The target is a nucleotidyltransferase domain-containing protein from Thermoprotei: MRKVIGKVTLIIYGSYARGDFNLWSDVDVILISEYFTNIDFLKRYDIISKFIPENFEVKIWTLQEAKRNLSKPWWKEALRNRIVIVDDYGLFT
The binder is a nanobody (VHH), and this is the first template: DVQLQASGGGSVQAGGSLRLSCVASQNLSDDYVLGWYRQVPGSQRERVALIRGGSTWYAGSVEGRFTISRDNAKNSIYLQMNNLKPEDSAVYYCRADGDRGYWGQGTQVTVSS

Predicted starting complex, target first:
């Protein structure tokens, strides 16, 4: 993935991150990269679909969108129990 | 919270057509990603089609055969399924995805050869 899109921040949230998952649970993921700047929202799925399993529910944000969304109270609460897989942008350090 | 009500499933012979409908309990902004997913028991759920504003996306297995559309006046999204194949048989779910995601209950589609 990094070879294709460069810098990424990748985090898991929701029931998987809390340990409240079962076999049928989706895995909630946020993928953040400047690569998606000026790319149509649905086109982003085309770009990353080969890297992401179907049971993952992925939000695909630019860095600017991430900074905006992470300031929202709903997202602050949703990400309390997050798992940071990679954080090239240092958004969670 | 948004509630989604899916309908329109049924049984059809291969080559036939079905139209699925999904009604939202409230108006959704154009920023929502709306879509259809399907699942065969024992398998992972598959993304079938997405729509956001005027843009659409389709899985390769259904492109050219399925059409997603949205009617904002009726708070509804549709999936027109043409030239159906036995491998299209599944439970179909609609989803609305803003900051938070909401699922509808499934509607069964069965395609017999």
């Amino acid at each position: 993935m990094r070879k294709v899109i460069g810098k990424v921040t990748l985090i898991i949230y929701g029931s998987y991150a809390r340990g409240d998952f079962n076999l049928w649970s989706d895995v909630d993921v946020i993928l953040i990269s400047e690569y998606f700047t000026n790319i149509d929202f649905l086109k982003r799925y085309d770009i990353i679909s080969k890297f992401i399993p179907e049971n993952f529910e992925v939000k695909i944000w630019t860095l600017q969108e991430a900074k905006r969304n992470l300031s929202k109270p709903w997202w602050k609460e949703a990400l309390r129990n997050r798992i940071v897989i990679v954080d090239d942008y240092g958004l969670f350090t | 919270d948004v509630q989604l009500q899916a309908s329109g499933g049924g049984s059809v012979q291969a080559g036939g057509s079905l139209r699925l409908s999904c009604v939202a309990s409230q108006n959704l902004s154009d920023d929502y990603v709306l879509g259809w997913y399907r699942q065969v028991p024992g398998s992972q759920r598959e993304r079938v089609a997405l729509i956001r504003g005027g843009s659409t996306w389709y899985a390769g297995s259904v492109e050219g055969r399925f059409t997603i559309s949205r009617d904002n006046a009726k708070n509804s999204i549709y999936l027109q399924m043409n030239n159906l194949k036995p491998e299209d048989s599944a439970v179909y779910y609609c989803r609305a995805d803003g900051d938070r995601g909401y699922w509808g209950q499934g509607t069964q589609v069965t395609v017999s050869s």

Everything said here about structure or binding is the output of a computer model; nothing has been measured in a laboratory. Residues are counted one by one along each chain as shown, so the nanobody numbers do not follow an antibody numbering scheme.

The site on the target mixes oily, aromatic and charged patches. Helices supply F41, L42, Y45, D46, S49, N69, W74 and W75. Strands supply E57, V58 and K59. Loops supply D26, D40, P53, E54, N55 and K72.

In the first template, the binder's V33 (CDR1) and L50 and R52 (CDR2) lie against the oily helix residues, chiefly target L42. W57, also in CDR2, covers L42 and hydrogen-bonds to D46. Two framework arginines pair with target acids: R45 with D26, and R47 with E54. CDR3 does much of the charged work. Its R95 pairs with target E57, its D97 with K59, and its D99 with K72, while D99 and R100 also rest on the tryptophans. Each mutant below is compared with the template of the moment, which changes only when a mutant is predicted to be better.

## Mutant 1: W57Y and D99R

Hypothetically, would W57Y together with D99R make this binder worse at binding the target or better?

Prediction: Worse. The template stays as it is. In the template, W57 of CDR2 covers target L42 and hydrogen-bonds to D46. D99 of CDR3 forms a salt bridge with K72, a backbone hydrogen bond to K59, and contacts with W74 and W75, including a hydrogen bond to W75. The model finds no dependable placement for Y57 or R99, so there are no new contacts to read. A likely reason is charge: D99R puts a positive side chain where the target already has lysines. The two mutations come together, though, so the loss can't be pinned on one of them.

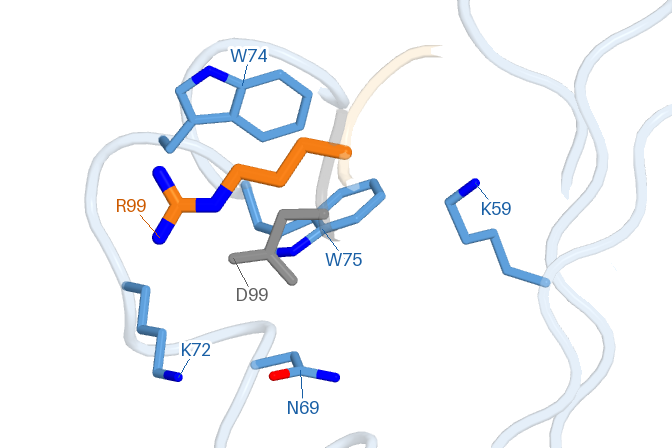
Close-up of D99R, with the old side chain in gray, the new one in orange, and target residues K59, N69, K72, W74 and W75 in blue. Throughout, dashed lines are the polar contacts of just the one model drawn; some don't hold up in repeat predictions, and the text doesn't count them.

## Mutant 2: R95H and G101N

Does the pair R95H and G101N cost us anything in binding to the target?

Prediction: Yes, a great deal of binding is lost. The template is kept. Both positions are in CDR3. R95 lies against target E57 and forms a salt bridge with it, while G101 has no lasting contact with the target. Neither H95 nor N101 gets a reliable position in the model, so the contacts don't explain the size of the drop. One possibility is that N101, much larger than glycine, lacks room, but this pair can't separate that from the change at 95.

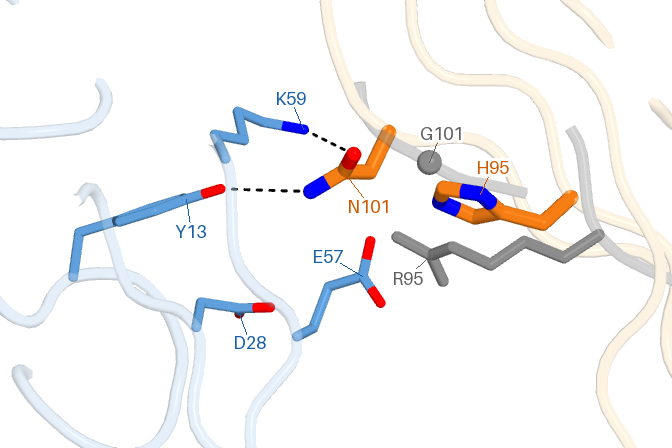
Close-up of R95H and G101N, with target residues Y13, D28, E57 and K59.

## Mutant 3: G98S and G101A

Do G98S and G101A strengthen or weaken the complex with the target?

Prediction: They strengthen it, and the double mutant becomes the new template. Both mutations give a CDR3 glycine a small side chain. S98 keeps the backbone hydrogen bond to target K59 that G98 made, and A101, like G101, has no lasting contact. The changes appear elsewhere: the binder's R47 gains a salt bridge with E57, while W57 loses its hydrogen bond to D46 and R95 no longer lies against E57, though its salt bridge there remains. With gains and losses on both sides, the contacts don't clearly account for the improvement, and the pair doesn't say which mutation matters.

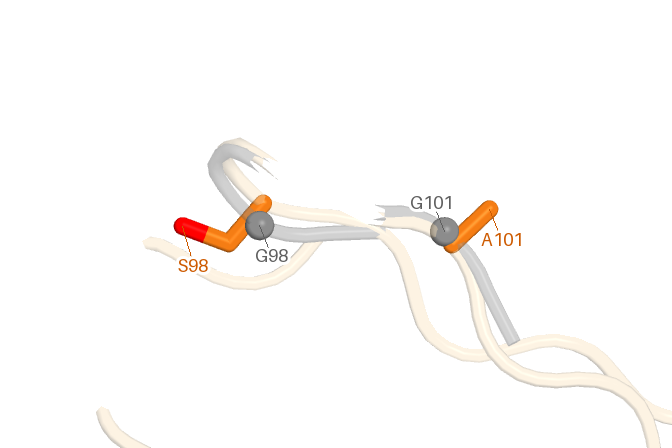
Close-up of G98S and G101A, where no target residue is close enough to be drawn.

## Mutant 4: R100W

Could you be kind and say whether after R100W the binder attaches to the target better than before?

Prediction: No, it attaches less well, and the template is unchanged. R100 is in CDR3 and rests on target W74. W100 rests on W74 too, so that contact survives, but the neighboring D99 loses its backbone hydrogen bond to K59. A plausible reason is that arginine's positive charge is attracted to an aromatic ring, and tryptophan gives up that charge.

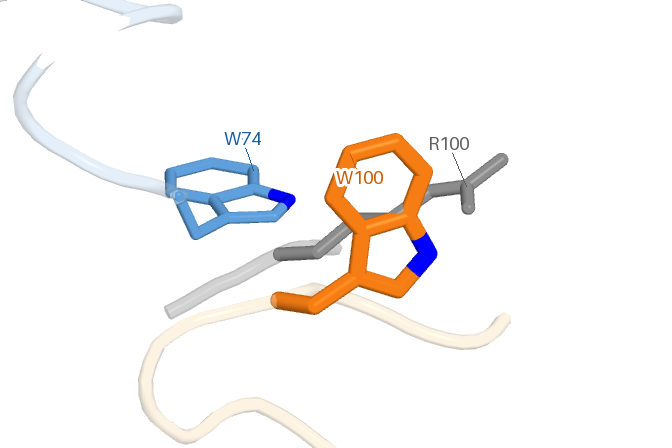
Close-up of R100W, with target residue W74.

## Mutant 5: D99L

Hypothetically, would D99L make this binder worse at binding the target or better?

Prediction: Worse, so the mutation is not carried forward. D99 is the CDR3 acid that pairs with target K72, hydrogen-bonds to K59 through its backbone, and touches both W74 and W75. The model can't place L99 with any confidence. Leucine is oily, which might seem to suit two tryptophans, but it has no charge to offer K72. Losing that charge is the likeliest reason for the drop.

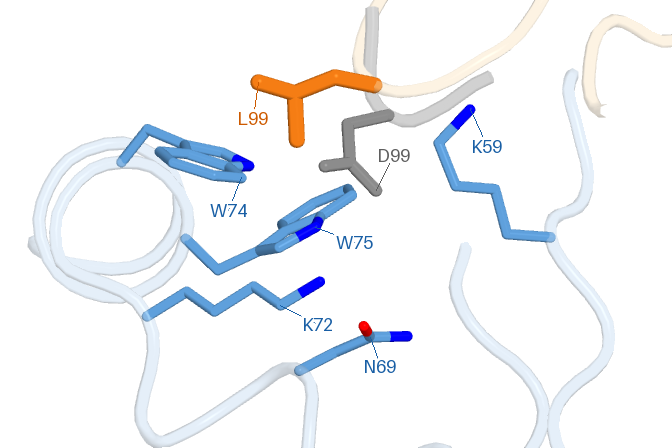
Close-up of D99L, with target residues K59, N69, K72, W74 and W75.

## Mutant 6: S98G

Does S98G cost us anything in binding to the target?

Prediction: Yes, binding is lost, and S98 stays in the template. This mutation puts back the original CDR3 glycine while leaving A101 in place. G98 still makes the backbone hydrogen bond to target K59, and R95 again lies against E57. Against that, D99 loses its own backbone hydrogen bond to K59. Serine's side chain makes no target contact of its own, so its help is probably indirect, perhaps by making the loop less flexible than glycine does. The mutant does isolate one point: with A101 present, S98 is predicted to be better than G98.

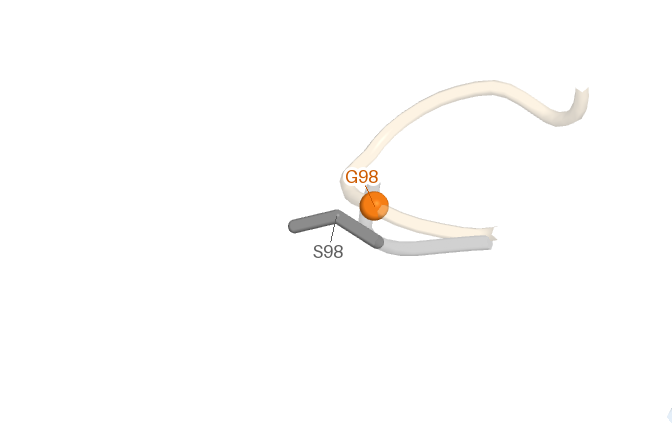
Close-up of S98G, where no target residue is close enough to be drawn.

## Mutant 7: V33M and R100L

Do V33M and R100L strengthen or weaken the complex with the target?

Prediction: They weaken it, and the template holds its place. V33, in CDR1, lies against target F41; M33 is longer and reaches both F41 and L42. In CDR3, L100 still rests on W74 as R100 did. Elsewhere, the binder's R47 now lies against E54 but loses its salt bridge with E57. The direct contacts are therefore kept or even widened, and the result is still worse. The positive charge lost at 100 is one possible reason, although the pair leaves the share of each mutation open.

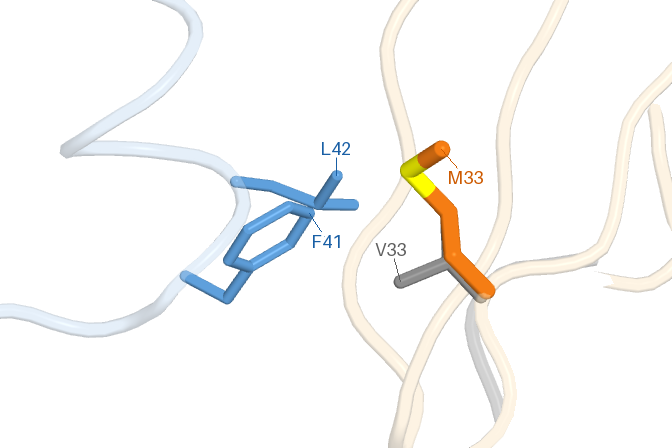
Close-up of V33M, with target residues F41 and L42.

## Mutant 8: G53R and R95H

Could you be kind and say whether after G53R and R95H the binder attaches to the target better than before?

Prediction: Yes, it attaches better, and this double mutant is the new template. In CDR3, R95 forms a salt bridge with target E57; H95 hydrogen-bonds to E57 instead and lies against it. In CDR2, R53 makes no lasting contact, just like the glycine it replaces. Around them, V33 now reaches L42, and the side chain of R45 touches N55 and hydrogen-bonds to its backbone. There are costs as well: R47 loses its bonds to the F56 backbone and to E57, and S55 loses its hydrogen bond to D40. Histidine is polar enough to suit an acid such as E57, but the gain belongs to the pair until one mutation is tested alone.

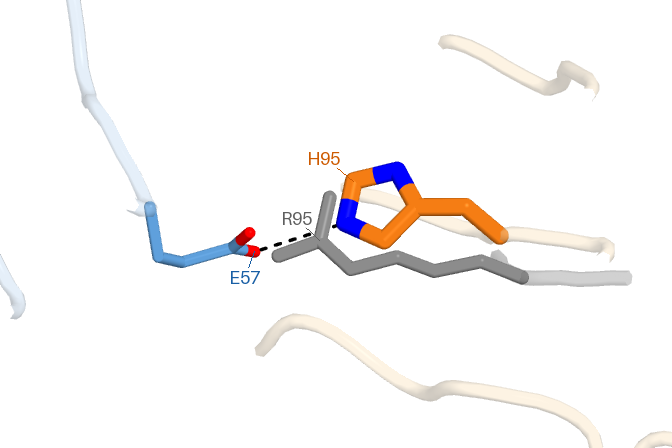
Close-up of R95H, with target residue E57.

## Mutant 9: R52S and D97N

Hypothetically, would R52S together with D97N make this binder worse at binding the target or better?

Prediction: Far worse, and the template remains. R52, in CDR2, lies along target F41 and L42. D97, in CDR3, forms a salt bridge with K59, even though it also sits near E57, which has the same negative charge. Neither S52 nor N97 has a trustworthy position in the model. Asparagine is close to aspartate in size but uncharged, so a lost charge pair with K59 is a reasonable inference. Serine is also much shorter than arginine, and the two effects can't be told apart here.

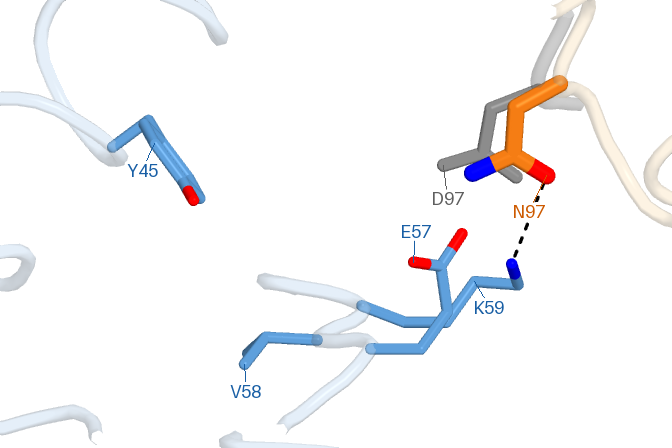
Close-up of D97N, with target residues Y45, E57, V58 and K59.

## Mutant 10: A101N

Does A101N cost us anything in binding to the target?

Prediction: Yes, binding drops by a large margin, and A101 is kept. In the current template this CDR3 alanine lies against target E57. N101 has no dependable placement, so what replaces that contact is unknown. This is a single mutation, so the loss is its own. Asparagine is bulkier and more polar than alanine, and the likely reason is that this spot has little room to spare.

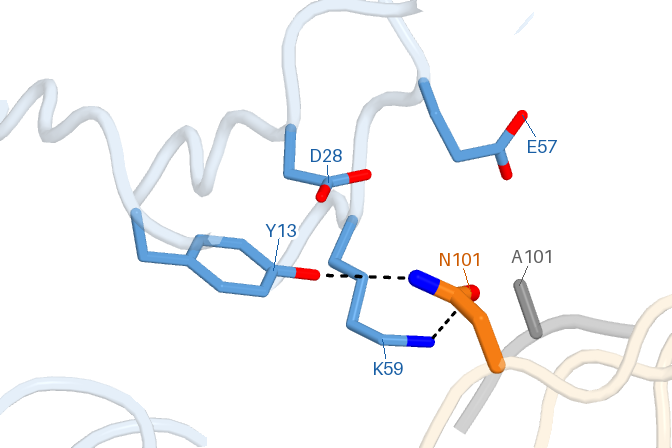
Close-up of A101N, with target residues Y13, D28, E57 and K59.

## Mutant 11: H95R

Does H95R strengthen or weaken the complex with the target?

Prediction: It weakens it, and H95 stays. The mutation restores the original CDR3 arginine while keeping R53. R95 regains its salt bridge with target E57, and R47 again hydrogen-bonds to the backbone of F56. In exchange, R45 loses both its contacts with N55, and R47 no longer lies against E54. Opposite charges alone evidently don't decide this position; arginine's greater size may be what disturbs the neighboring contacts. With R53 in place, then, histidine is predicted to be the better partner for E57.

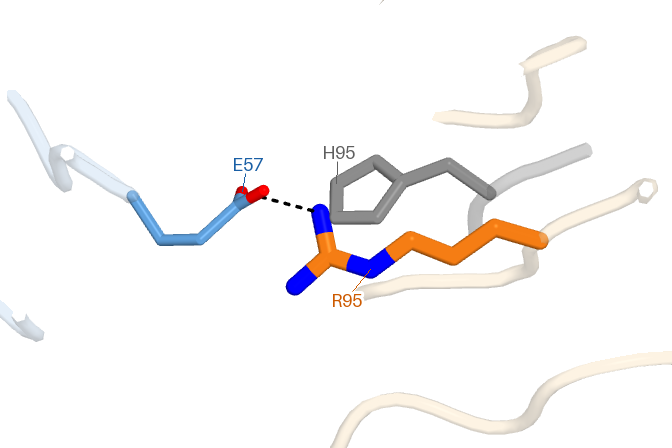
Close-up of H95R, with target residue E57.

## Mutant 12: W57R

Could you be kind and say whether after W57R the binder attaches to the target better than before?

Prediction: Yes, it attaches far better, and the mutant becomes the template. W57, in CDR2, lies against target L42 and D46 and hydrogen-bonds to D46. R57 keeps the contact with both residues and turns the hydrogen bond into a salt bridge. The likely reason is charge: D46 is negative, arginine is positive, and arginine's long side chain can still cover L42. Only one residue changes, so the gain is credited to it.

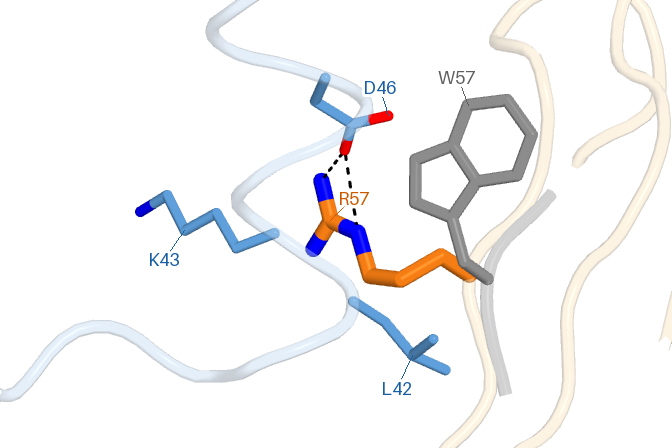
Close-up of W57R, with target residues L42, K43 and D46.

## Mutant 13: S55Y and R57K

Hypothetically, would S55Y together with R57K make this binder worse at binding the target or better?

Prediction: Far worse, so neither mutation is taken up. Both are in CDR2. S55 makes only light contact with target D40 and L42, while R57 covers L42 and D46 and forms the salt bridge with D46. Y55 and K57 both lack a confident position. Lysine keeps the positive charge, so loss of charge is not the explanation. Tyrosine's bulk in place of a small serine is a fair suspect, though the pair can't prove it.

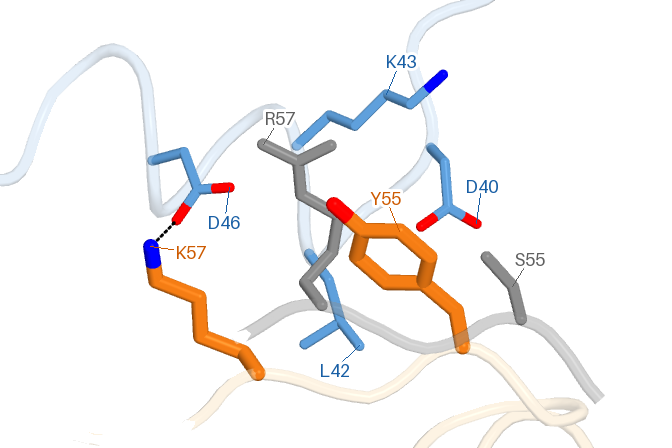
Close-up of S55Y and R57K, with target residues D40, L42, K43 and D46.

## Mutant 14: D97E

Does D97E cost us anything in binding to the target?

Prediction: Yes, a large share of binding is lost, and the template keeps D97. This CDR3 aspartate lies against target K59 and forms a salt bridge with it. Glutamate has the same charge and is only one carbon longer, yet the model can't settle on a position for it. Since the charge is unchanged, the extra length is the likely problem.

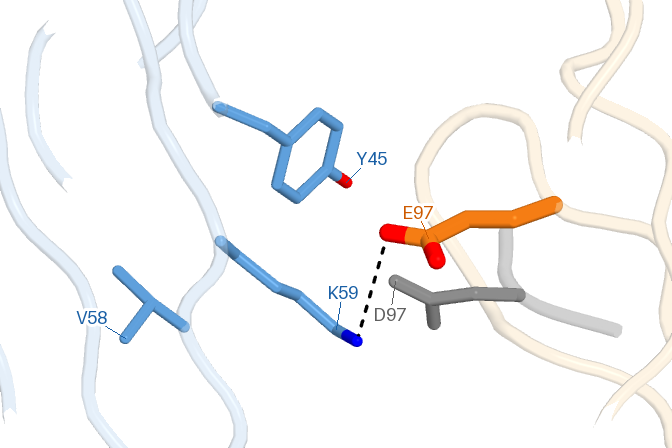
Close-up of D97E, with target residues Y45, V58 and K59.

## Mutant 15: V33I and D99R

Do V33I and D99R strengthen or weaken the complex with the target?

Prediction: They weaken it severely, and the template stands. In CDR1, I33 keeps all of V33's contacts, with target F41, L42 and Y45. In CDR3, R99 keeps the backbone hydrogen bond to K59 and the contact with W74 and W75, but loses the salt bridge with K72 and the hydrogen bond to W75. Farther away, R45 loses its contacts with N55, while R57 gains one with K43. The likeliest reason is charge, since an arginine near K72 and K59 meets like with like. Formally, the loss still belongs to the pair.

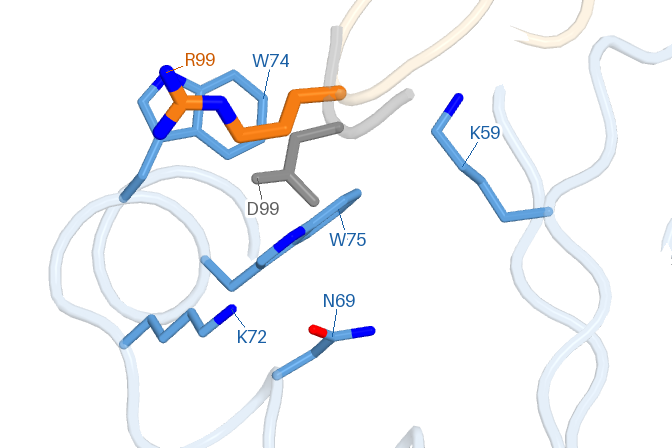
Close-up of D99R, with target residues K59, N69, K72, W74 and W75.

## Mutant 16: S98V and R100S

Could you be kind and say whether after S98V and R100S the binder attaches to the target better than before?

Prediction: No, it attaches far less well, and the template does not change. Both positions are in CDR3. S98 has only a slight contact with target K59, whereas R100 rests on W74. The model offers no firm position for V98 or S100. Serine is short and uncharged, so it probably can't replace arginine against the broad W74 ring. How much V98 adds to the loss is unknown.

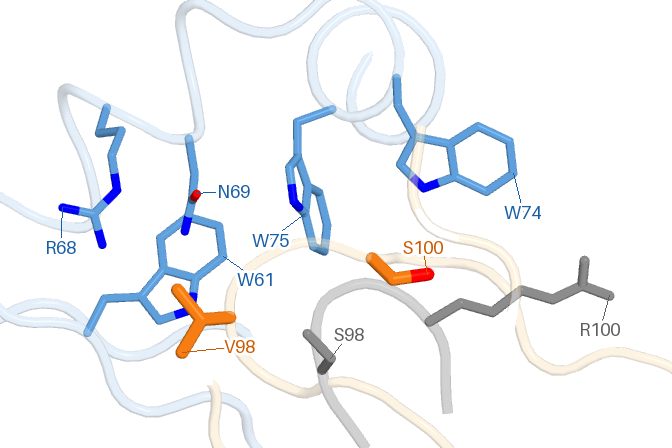
Close-up of S98V and R100S, with target residues W61, R68, N69, W74 and W75.

## Mutant 17: S55I

Hypothetically, would S55I make this binder worse at binding the target or better?

Prediction: Far worse, and S55 is retained. This CDR2 serine touches target D40 and L42 only lightly. I55 gains a proper oily contact with L42, yet other contacts slip: Q44 no longer lies against N55, and D97 no longer lies against K59. Isoleucine is larger than serine, so crowding is a plausible reason. An extra oily contact evidently doesn't pay for itself here.

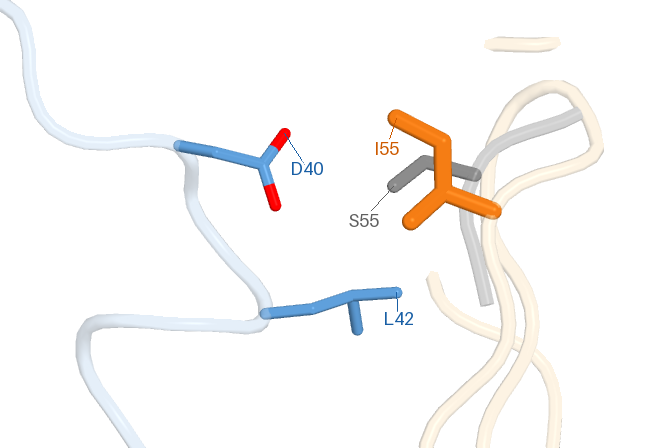
Close-up of S55I, with target residues D40 and L42.

## Mutant 18: V33L

Does V33L cost us anything in binding to the target?

Prediction: No real cost; binding holds at about the same level. With nothing gained, the template keeps V33. In CDR1, V33 lies against target F41, L42 and Y45, while L33 keeps F41 and Y45 but not L42. R52 also lets go of L42, and R57 picks up a contact with K43. Both side chains are oily and similar in size, which probably explains why the swap matters so little.

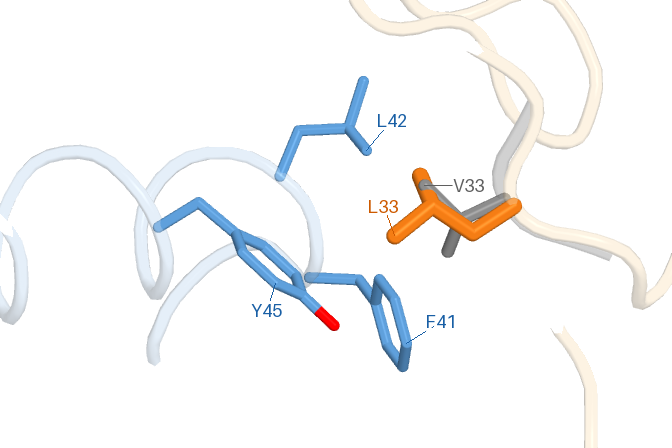
Close-up of V33L, with target residues F41, L42 and Y45.

## Mutant 19: R57A and A101M

Do R57A and A101M strengthen or weaken the complex with the target?

Prediction: They weaken it greatly, and the template is unchanged. R57, in CDR2, covers target L42 and D46 and holds the salt bridge with D46. A101, in CDR3, lies against E57. Neither A57 nor M101 is placed reliably. Alanine has no charge for D46 and little surface to cover L42, which likely hurts; methionine's bulk at 101 may hurt as well. The two effects can't be separated.

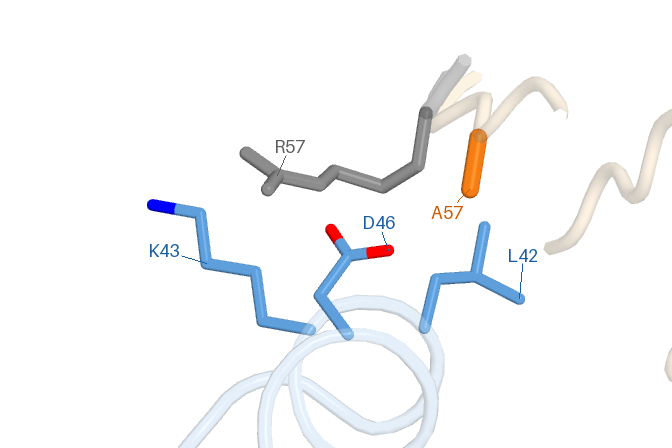
Close-up of R57A, with target residues L42, K43 and D46.

## The resulting binder

The last template is the overall best, predicted to bind far better than the first. It carries G53R, W57R, R95H, G98S and G101A: DVQLQASGGGSVQAGGSLRLSCVASQNLSDDYVLGWYRQVPGSQRERVALIRRGSTRYAGSVEGRFTISRDNAKNSIYLQMNNLKPEDSAVYYCHADSDRAYWGQGTQVTVSS

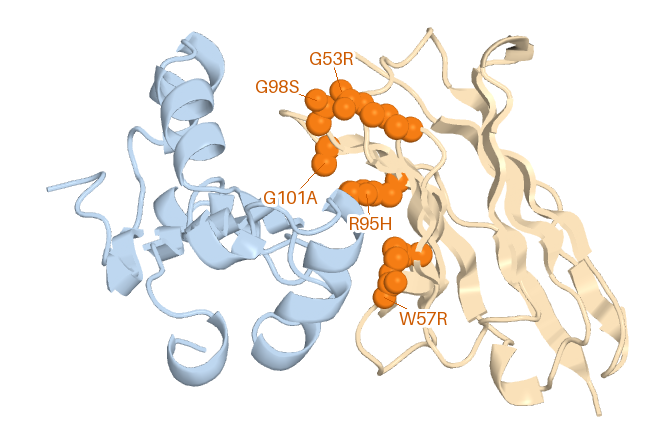
The whole final complex, with the target in pale blue, the binder in pale orange, and the side chains that differ from the start as orange spheres.

## What does this target want from a binder?

Prediction: It wants charges matched to its own, in side chains of the right size. Toward target D46, the predictions favor arginine at 57, which beats tryptophan in a clean single swap. Lysine and alanine there appear only in poor pairs, so they look unpromising but are not settled. Toward K59 and K72, the predictions favor aspartates at 97 and 99. Glutamate at 97 is far worse despite its matching charge, and leucine at 99 is worse; arginine at 99 fails both times, though always beside another mutation.

Toward E57, histidine at 95 is favored over arginine once R53 is present. R53 itself touches nothing steadily, and its own value is untested. Against W74, arginine at 100 is the safest choice: tryptophan is worse on its own, and leucine and serine do badly in pairs.

Some places call for restraint. At 101, alanine is favored and asparagine is far worse, with methionine doubtful. At 55, serine is favored over isoleucine and probably over tyrosine. At 98, serine is favored over glycine, while valine is unresolved. The oily patch of F41, L42 and Y45 asks for an oily residue at 33, where valine and leucine come out about equal.

The framework arginines R45 and R47, and L50 in CDR2, keep contacts in the final model but are never mutated, so their importance is only inferred. R52 is changed just once, in a poor pair. The main things to avoid are positive charge near K59 and K72, bulk at 55 and 101, and the assumption that one more contact always improves the predicted binding.